# Fitting a minibinder to a DUF4325 domain-containing protein

The site on this DUF4325 domain-containing protein from Eubacteriales posed a problem of mixed chemistry. Its mostly helical surface set aromatic and aliphatic side chains among acidic and basic ones, so a binder had to cover nonpolar patches without stranding nearby charges away from water or a partner.

Target sequence: MDNVIRLEFEKSLSGLAGYDFGLAVYYEQIEKKVNLEGKNILVFPDNVQRVASSFTQGLFAEIVKKIGYDGVEKKIEIRARTKELAYRIYEDLIF

Starting minibinder, 93 residues: QDKNVLTKEEREKAKNIFKPLKDKAVEKGDYEFARKLILAFFSALVKYKKKTGKSPSEELKKALANTDINPDDSLEEIKTKMHNFVKEFIKNQ

Structure prediction before any mutation:
């Protein structure tokens, strides 16, 4: 059974940036909800239209440390406003 | 496959060579294939550097980007194809 984690931001916020902001969101909204033994779906709300690579790096830093990039691919599915945005978040994590 | 095995410069150079391959998948809307390609490509480069201690050459990166990969291949199949190529590339050096 998939574990759905819905990220929440101010409705007026269309862009996410900053490593420290990403890291804070991880600790505030993901750490206690994520189950790295199973599949997780991480959902960015539709008001988010842009995600800077710095935010992605901060958001995933602890997860990558625990399970590696292969682990993220297997255990974390990213959903966002569009499939293209979701892919770009994943791409920024790897690059 | 850690980011830290490849230096920032190595990753940037690899990204530039990989971009045309990824762009073809993205243009077709095949984001799952694009994701598998990225992971397998960088996994292969990490494997090369861990085995040889050497920075991946432009020749290796271009050859991996041109390895014949079926869009329907699983991640494990793509990794196997690219890792096998790395193994043969090392033997022929």
């Amino acid at each position: 059974m998939d574990n759905v984690i819905r990220l929440e931001f101010e409705k007026s916020l269309s862009g996410l940036a900053g490593y420290d902001f990403g890291l804070a969101v991880y600790y505030e909204q993901i750490e206690k909800k994520v189950n790295l033994e199973g599949k997780n779906i991480l959902v960015f709300p539709d008001n988010v239209q842009r995600v800077a690579s710095s935010f992605t790096q901060g958001l995933f830093a602890e997860i990558v440390k625990k399970i590696g990039y292969d682990g993220v691919e297997k255990k974390i599915e990213i959903r966002a406003r569009t499939k293209e945005l979701a892919y770009r978040i994943y791409e920024d994590l790897i690059f | 496959q850690d980011k830290n095995v490849l230096t920032k410069e190595e990753r940037e150079k690899a990204k530039n060579i990989f971009k045309p391959l990824k762009d073809k998948a993205v243009e077709k809307g095949d984001y799952e294939f694009a994701r598998k390609l990225i992971l397998a490509f960088f996994s292969a480069l990490v494997k090369y550097k861990k085995k040889t201690g050497k920075s991946p050459s432009e020749e290796l990166k271009k050859a991996l980007a041109n390895t014949d990969i079926n869009p329907d291949d699983s991640l494990e199949e793509i990794k196997t194809k690219m890792h096998n190529f790395v193994k043969e590339f090392i033997k022929n050096q």

All structures and binding outcomes here came from computed models of the interface, not from measurements. A script chose the mutations and built each candidate on the running best.

In the starting model, binder helices 1 and 2 lay against target Y87, Y90, I94 and the terminal F95. Binder L39 and helix 4 met target D70 and E73, while the binder's N-terminal loop reached target Y69.

## Helix 2 and the target's C-terminal end

I38→V, compared with the starting design, was predicted to enhance affinity. Both side chains touched target I94 and F95, but valine met target Y90 where isoleucine had met Y87 and E91. Binder K15 also gained a salt bridge to target D92. The smaller side chain may have let the helix settle more comfortably. This candidate became the running best.

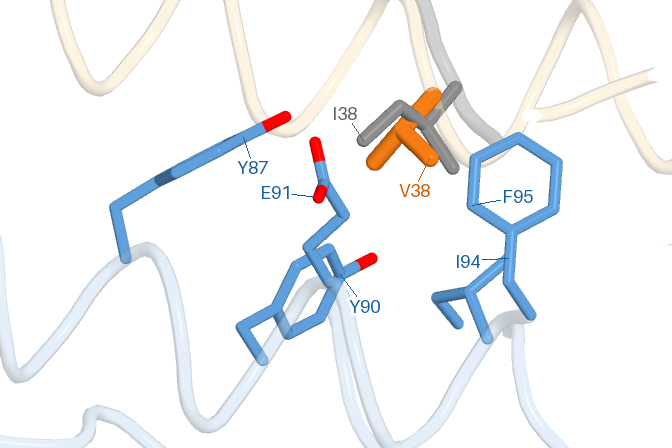
I38→V among target Y87, Y90, E91, I94 and F95, with the old side chain gray, the new one orange and target residues blue. Each close-up shows one of several predicted models, with close polar atoms joined by dashes; the discussion ignores those that don't recur across predictions.

Put simply, R35→L made the modelled binder stick far less tightly, and it was dropped. Leucine lay against target Y87 and Y90 just as arginine had, but binder K3 lost its links to target L93 and F95, and the new K15 salt bridge disappeared. Arginine's length or charge may have mattered, although the local contacts did not show how.

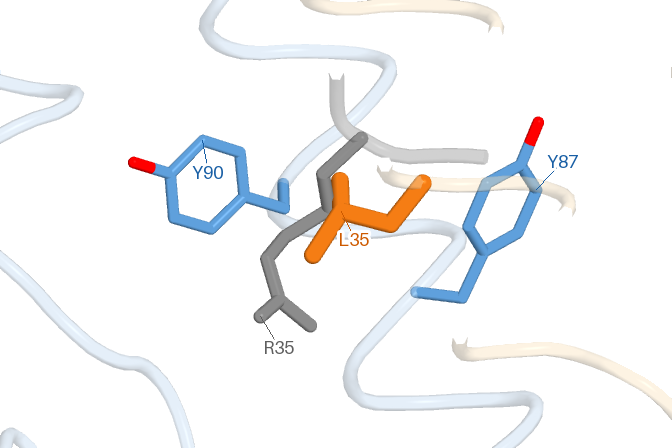
R35→L beside target Y87 and Y90.

Q1→K with F42→Y appeared to have no real effect on predicted binding, and neither was kept. The binder's first residue only grazed the target in either form. Tyrosine retained the ring's contacts with target I94 and F95, suggesting room for a hydroxyl but little use for one.

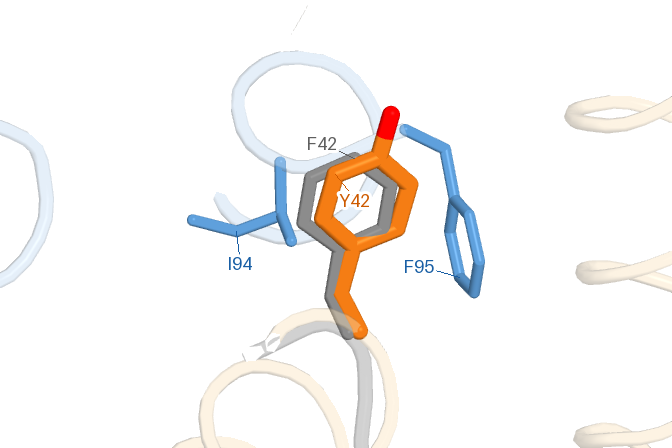
F42→Y beside target I94 and F95.

Judged against the running best, the candidate carrying K22→I, Y31→F, L39→M and K79→W had a looser predicted hold and was set aside. Binder positions 22 and 31 kept their partners, but methionine lost leucine's contact with target E73, and tryptophan gave up lysine's salt bridge to target D70. Binder R11 and F18 also let go of target F95. Any of these losses could have contributed.

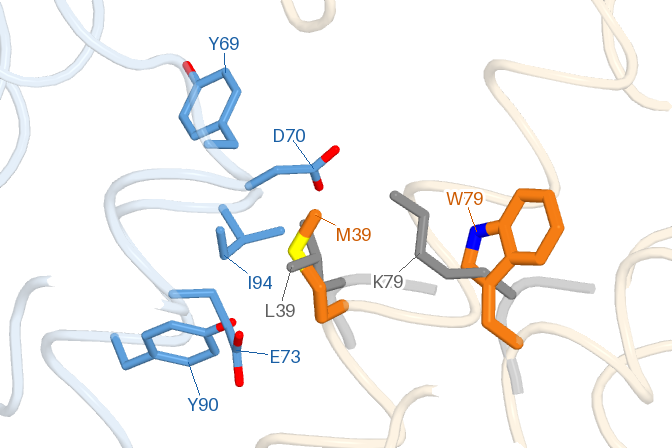
L39→M and K79→W near target Y69, D70 and E73.

## The N-terminal loop and target Y69

Together, K3→L, A14→G, L21→K and F42→S left the computed hold far looser, and all were discarded. The binder could not be placed reliably, so its new contacts were unknown. Leucine could not make the side-chain hydrogen bonds available to binder K3, which had bonded to target Q57 and nearby backbone, and serine lacked the ring that had covered target I94 and F95. No single cause was isolated.

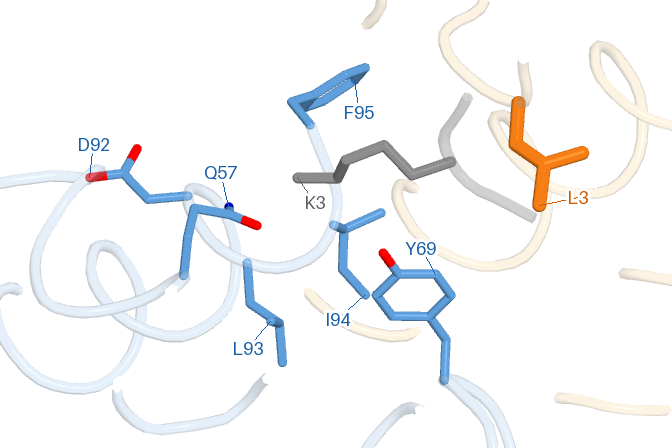
K3→L, overlaid on the earlier design's pose, near target Q57, Y69, L93 and F95.

I'd call K3→E with L39→Q neutral for predicted binding, and the running best stood. Glutamate traded lysine's hydrogen bonds for a place against target V64 and Y69. Glutamine stayed beside target E73 and hydrogen-bonded to target D70 and Y90, while binder R11 and F42 lost target F95. The gains and losses may have cancelled.

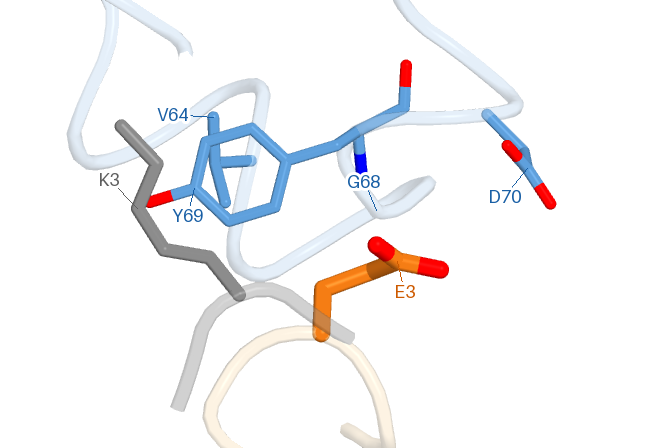
K3→E near target V64, G68, Y69 and D70, with the old binder overlaid on the new pose.

K3→M with D23→E, compared with the running best, was predicted to enhance affinity, and both were carried forward. Methionine gave up lysine's hydrogen bonds and rested on target V64, K65 and Y69, a plausible home for a flexible nonpolar chain. Binder R11 switched from the backbone of target F95 to hydrogen bonds with target Y69 and the I94 backbone. Binder E23 had no lasting contact, which made methionine the likelier contributor, though it was not tested alone.

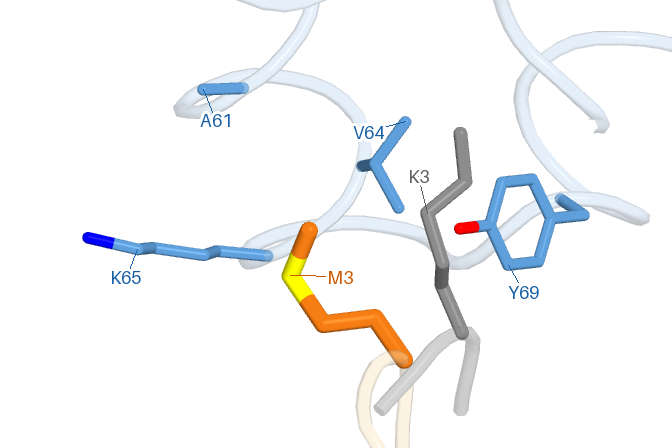
K3→M near target A61, V64, K65 and Y69, with the old binder overlaid on the new pose.

## Helix 1 along target Y87 and F95

V26→K made the binder stick less tightly in the prediction, so valine stayed. Valine had only skimmed target Y87, whereas lysine formed a salt bridge with target E84. Elsewhere, binder R11 lost its bond to target Y69, and binder F42 left target F95. An exposed ion pair competes with water, and this one apparently did not repay those losses.

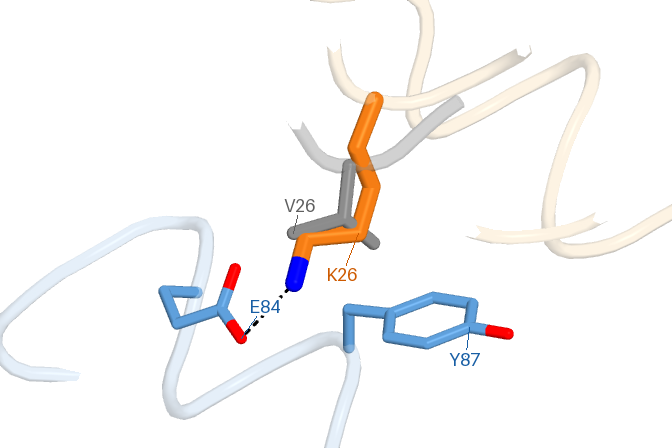
V26→K beside target E84 and Y87.

F18→N with V26→A appeared to impair modelled binding severely and was rejected. Asparagine hydrogen-bonded to target E91, but the aromatic contact between binder F18 and target F95 was gone. Alanine lost valine's slight contact with target Y87. Removing the ring seemed the larger cost, although the pair could not be separated.

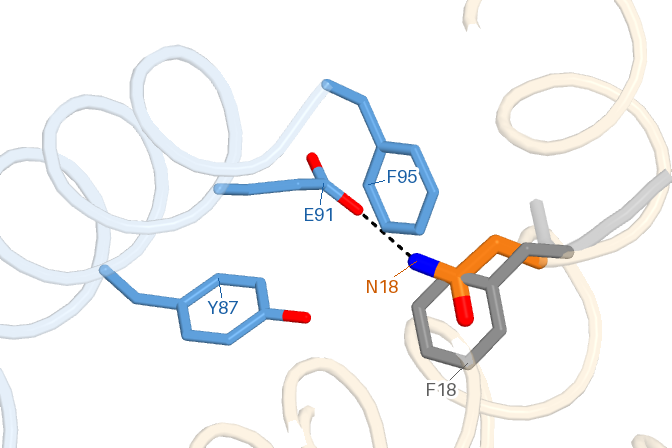
F18→N among target Y87, E91 and F95.

## The helical face from target E73 to E91

With A34→G and L39→K, the predicted hold was far looser than that of the running best, and neither was retained. Alanine had sat against target Y87, and leucine against target Y69 and E73. The candidate had no dependable placement to compare with these. Glycine may have weakened the helix, or lysine may have been costly to bury despite the acids nearby.

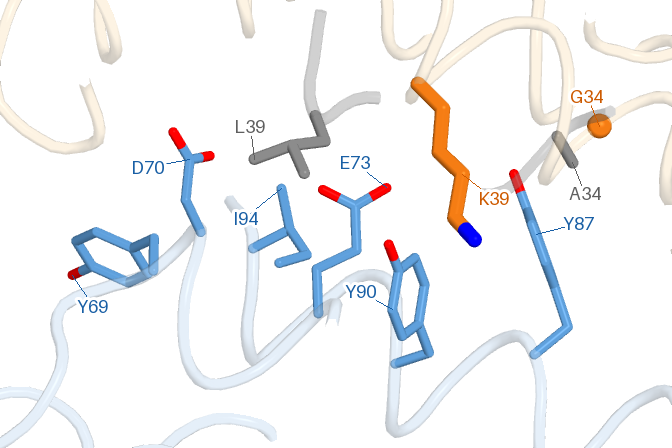
L39→K and A34→G near target Y69, E73, Y87 and Y90.

L39→F with F42→A left the computed hold tighter, giving a new running best. Leucine had touched target Y69 and E73, whereas phenylalanine spanned target V72, E73, Y90 and I94. One helical turn away, alanine kept target Y69 and I94 but released F95, which binder A14 now touched. Binder K79 gained a salt bridge to target E73, while binder R11 lost its hydrogen bonds. Removing one ring may have made room for a better-placed one.

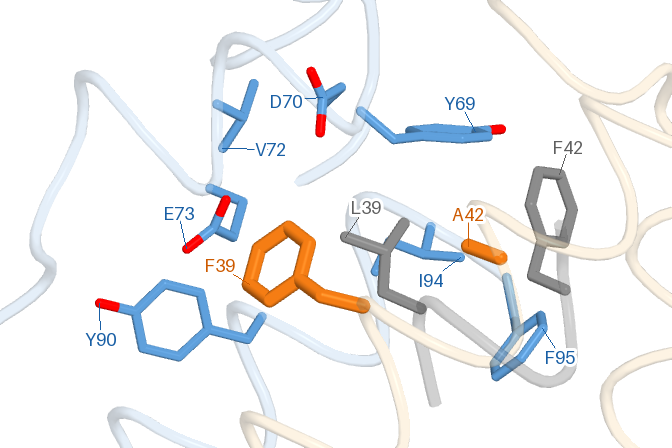
L39→F and F42→A among target Y69, V72, E73, Y90, I94 and F95.

I'd call the combination of Y31→I, A34→L, R35→E and F39→R a heavy loser for predicted binding, and it went no further. No trustworthy bound arrangement emerged. The original residues had covered target K83, E84, Y87 and Y90 and the patch around V72 and I94. Lost rings, crowding at binder position 34 and charge reversal at 35 were all possible causes.

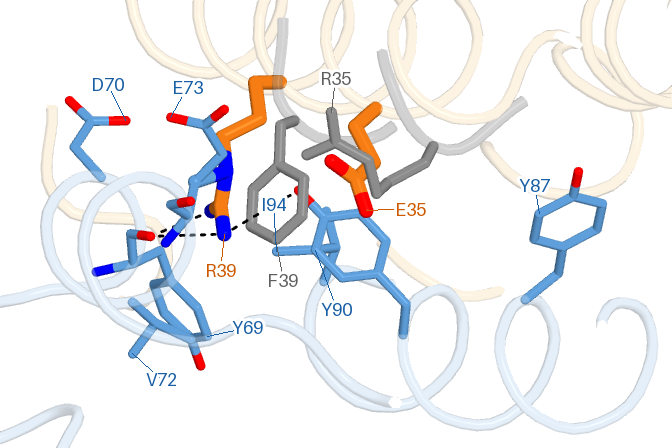
F39→R and R35→E near target V72, E73, Y87, Y90 and I94.

M3→P, K22→L, K50→R and N70→K were together predicted to enhance affinity over the running best, and all were kept. Binder position 3 had by now drifted off the target and, like positions 50 and 70, had no stable contact before or after. Leucine lost lysine's salt bridge to target E91 and only brushed the surface. Binder K19 paired with target E91 instead, and binder E23 with target R88, while binder E76 moved away from the like-charged target E73. The benefit may have been indirect, though binder K79 also lost target E73 and binder K19 neared target R88.

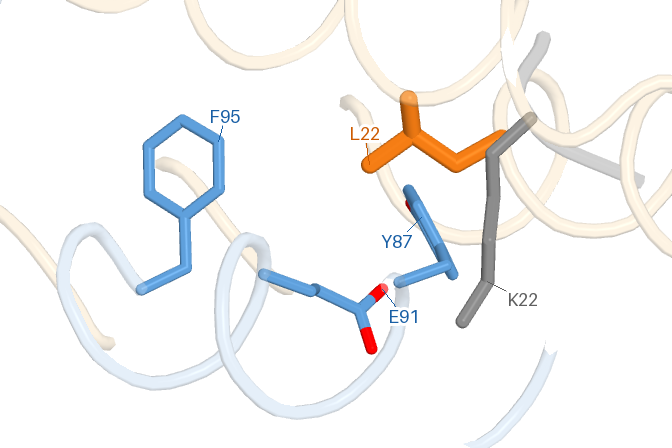
K22→L beside target Y87, E91 and F95.

## The target's V64 to Y69 edge and the neighbouring core

Put simply, N4→V, V5→L, N16→K and E27→A made the modelled binder stick more tightly, and this candidate became the running best. Valine at binder position 5 had reached only target V64, while leucine also reached K65 and Y69. Binder P3 settled against target K65, K66 and I67. Binder position 4 lost its faint contacts, and positions 16 and 27 stayed clear of the target, so a better-seated loop was the likeliest explanation.

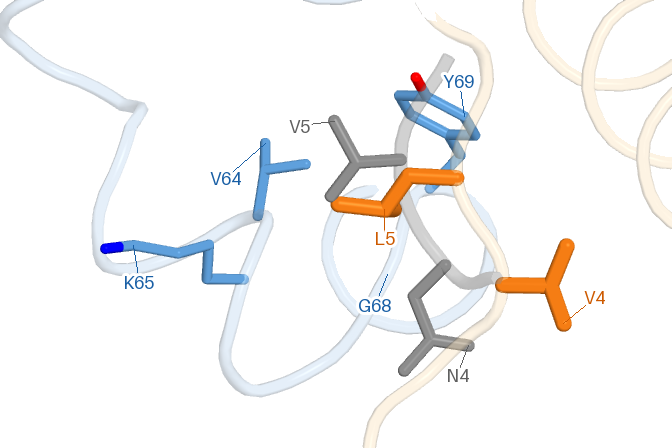
V5→L and N4→V near target V64, K65, G68 and Y69.

A14→V, Y31→R, V38→W and F39→Y appeared to impair predicted binding greatly and were discarded. The binder's position became too uncertain to assign contacts. Binder A14, V38 and F39 had fitted around target I94 and F95, so enlarging them all may have overfilled the core. The binder also lost the Y31 side chain that had lain against target K83, E84 and Y87.

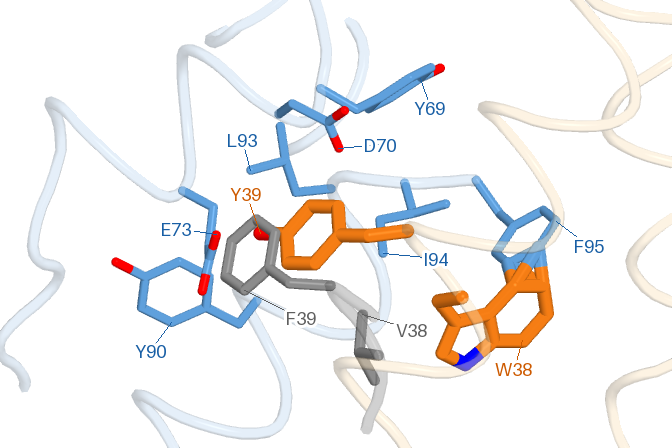
F39→Y and V38→W near target E73, Y90, I94 and F95.

Judged against the running best, the candidate with P3→F and L5→N had a looser modelled hold and was not adopted. Phenylalanine kept proline's contacts with target K66, I67 and G68 but not K65. Asparagine only grazed the patch that leucine had covered, and the backbone of binder L6 lost its hydrogen bond to target Y69. A polar amide probably anchored the loop less well.

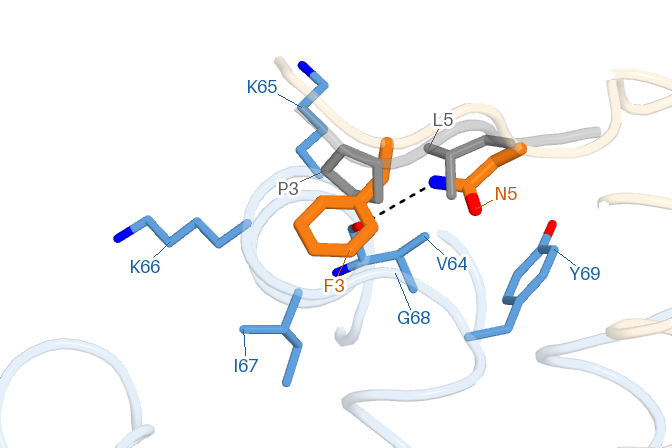
P3→F and L5→N along target V64 through Y69.

P3→V, L6→A, F39→L and L75→R left the expected hold far looser, and the running best was unchanged. Arginine added a salt bridge to target E73, and leucine at binder position 39 reached target Y69, V72, E73 and Y90 but missed I94. Valine left the target stretch from K65 to G68, alanine lost target Y69, and binder L5 came off target V64 and Y69. The added ion pairing apparently could not offset a loosened loop and a smaller core residue.

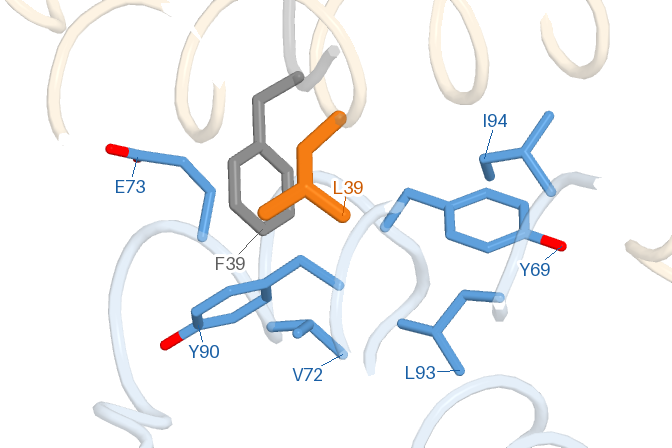
F39→L among target Y69, V72, E73, Y90 and I94.

I'd call L6→S a loser for predicted binding, and leucine was retained. It had both leaned on target Y69 and hydrogen-bonded to it through its backbone, and serine did neither. Binder P3 also separated from target K65, K66 and I67. This lone mutation suggested that the leucine side chain held the neighbouring loop in place.

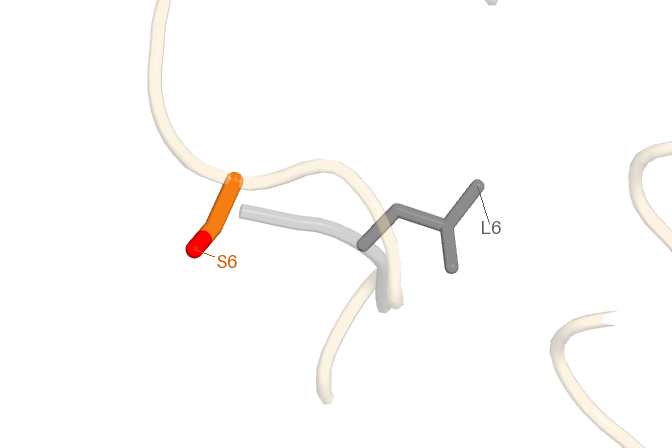
L6→S, with the old binder overlaid on the new pose.

P3→Y, E23→D, V26→I and K79→R, compared with the running best, were predicted to reduce affinity sharply and were dropped. Tyrosine kept proline's contacts except for target K65, isoleucine stayed on target Y87, and arginine paired with target E73 as well as D70. The shorter aspartate lost glutamate's salt bridge to target R88, and binder V38 lost target E91. These modest changes did not fully explain so large a decline.

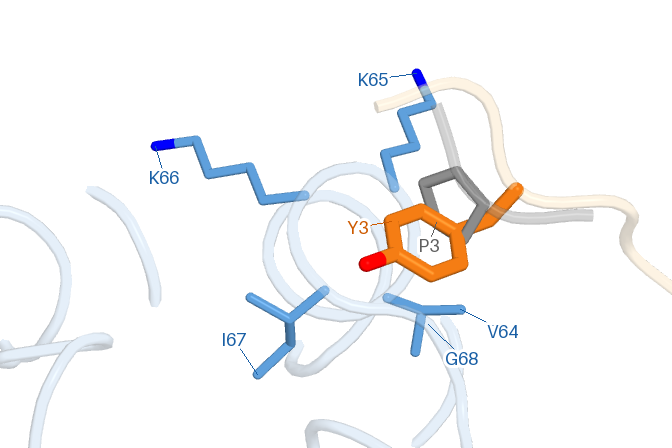
P3→Y along target V64 through G68.

## The whole interface

The overall best was the candidate that added N4→V, V5→L, N16→K and E27→A. It also carried P3, L22, E23, V38, F39, A42, R50 and K70 from earlier candidates. It was predicted to bind far better than the start, with a confidently modelled interface.

Final sequence: QDPVLLTKEEREKAKKIFKPLLEKAVAKGDYEFARKLVFAFASALVKYKRKTGKSPSEELKKALANTDIKPDDSLEEIKTKMHNFVKEFIKNQ

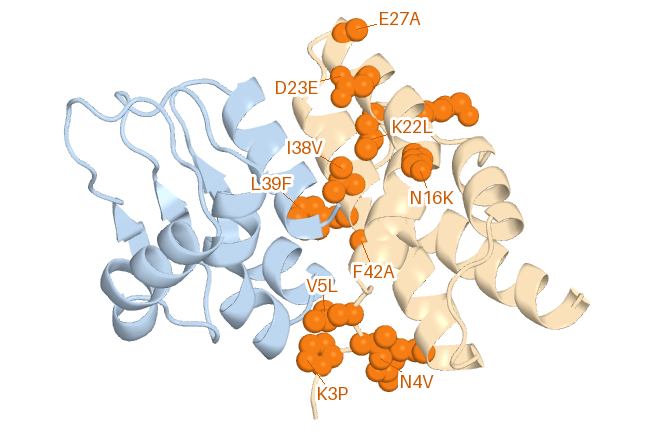
The final complex, with the target pale blue, the binder pale orange and side chains that differ from the start as orange spheres.

The predictions favored a nonpolar core of carefully matched size around target Y87, Y90, I94 and F95. On the binder, that meant a compact V38, an aromatic F39 paired with a small A42, and the F18 ring against target F95. Binder Y31, A34 and V26 lined target Y87, and the long, basic R35 lay on target Y90. Single mutations supported the choices at binder positions 26, 35 and 38, while the others rested on combined changes.

At the edge, the predictions favored leucines at binder positions 5 and 6, holding the loop against target V64 and Y69 with binder P3 alongside. Binder R11 supplied hydrogen bonds to target Q57 and the I94 backbone. Long charged side chains completed the rim, with binder K19, E23 and K79 reaching target E91, R88 and D70, respectively.

The predictions disfavored candidates that put small or polar residues at binder positions 5, 6 or 18, replaced R35, placed a positive charge at 39, or added bulk at several core positions at once. They also argued against trading nonpolar contact for an extra salt bridge, since new ion pairs repeatedly appeared in candidates expected to bind less well.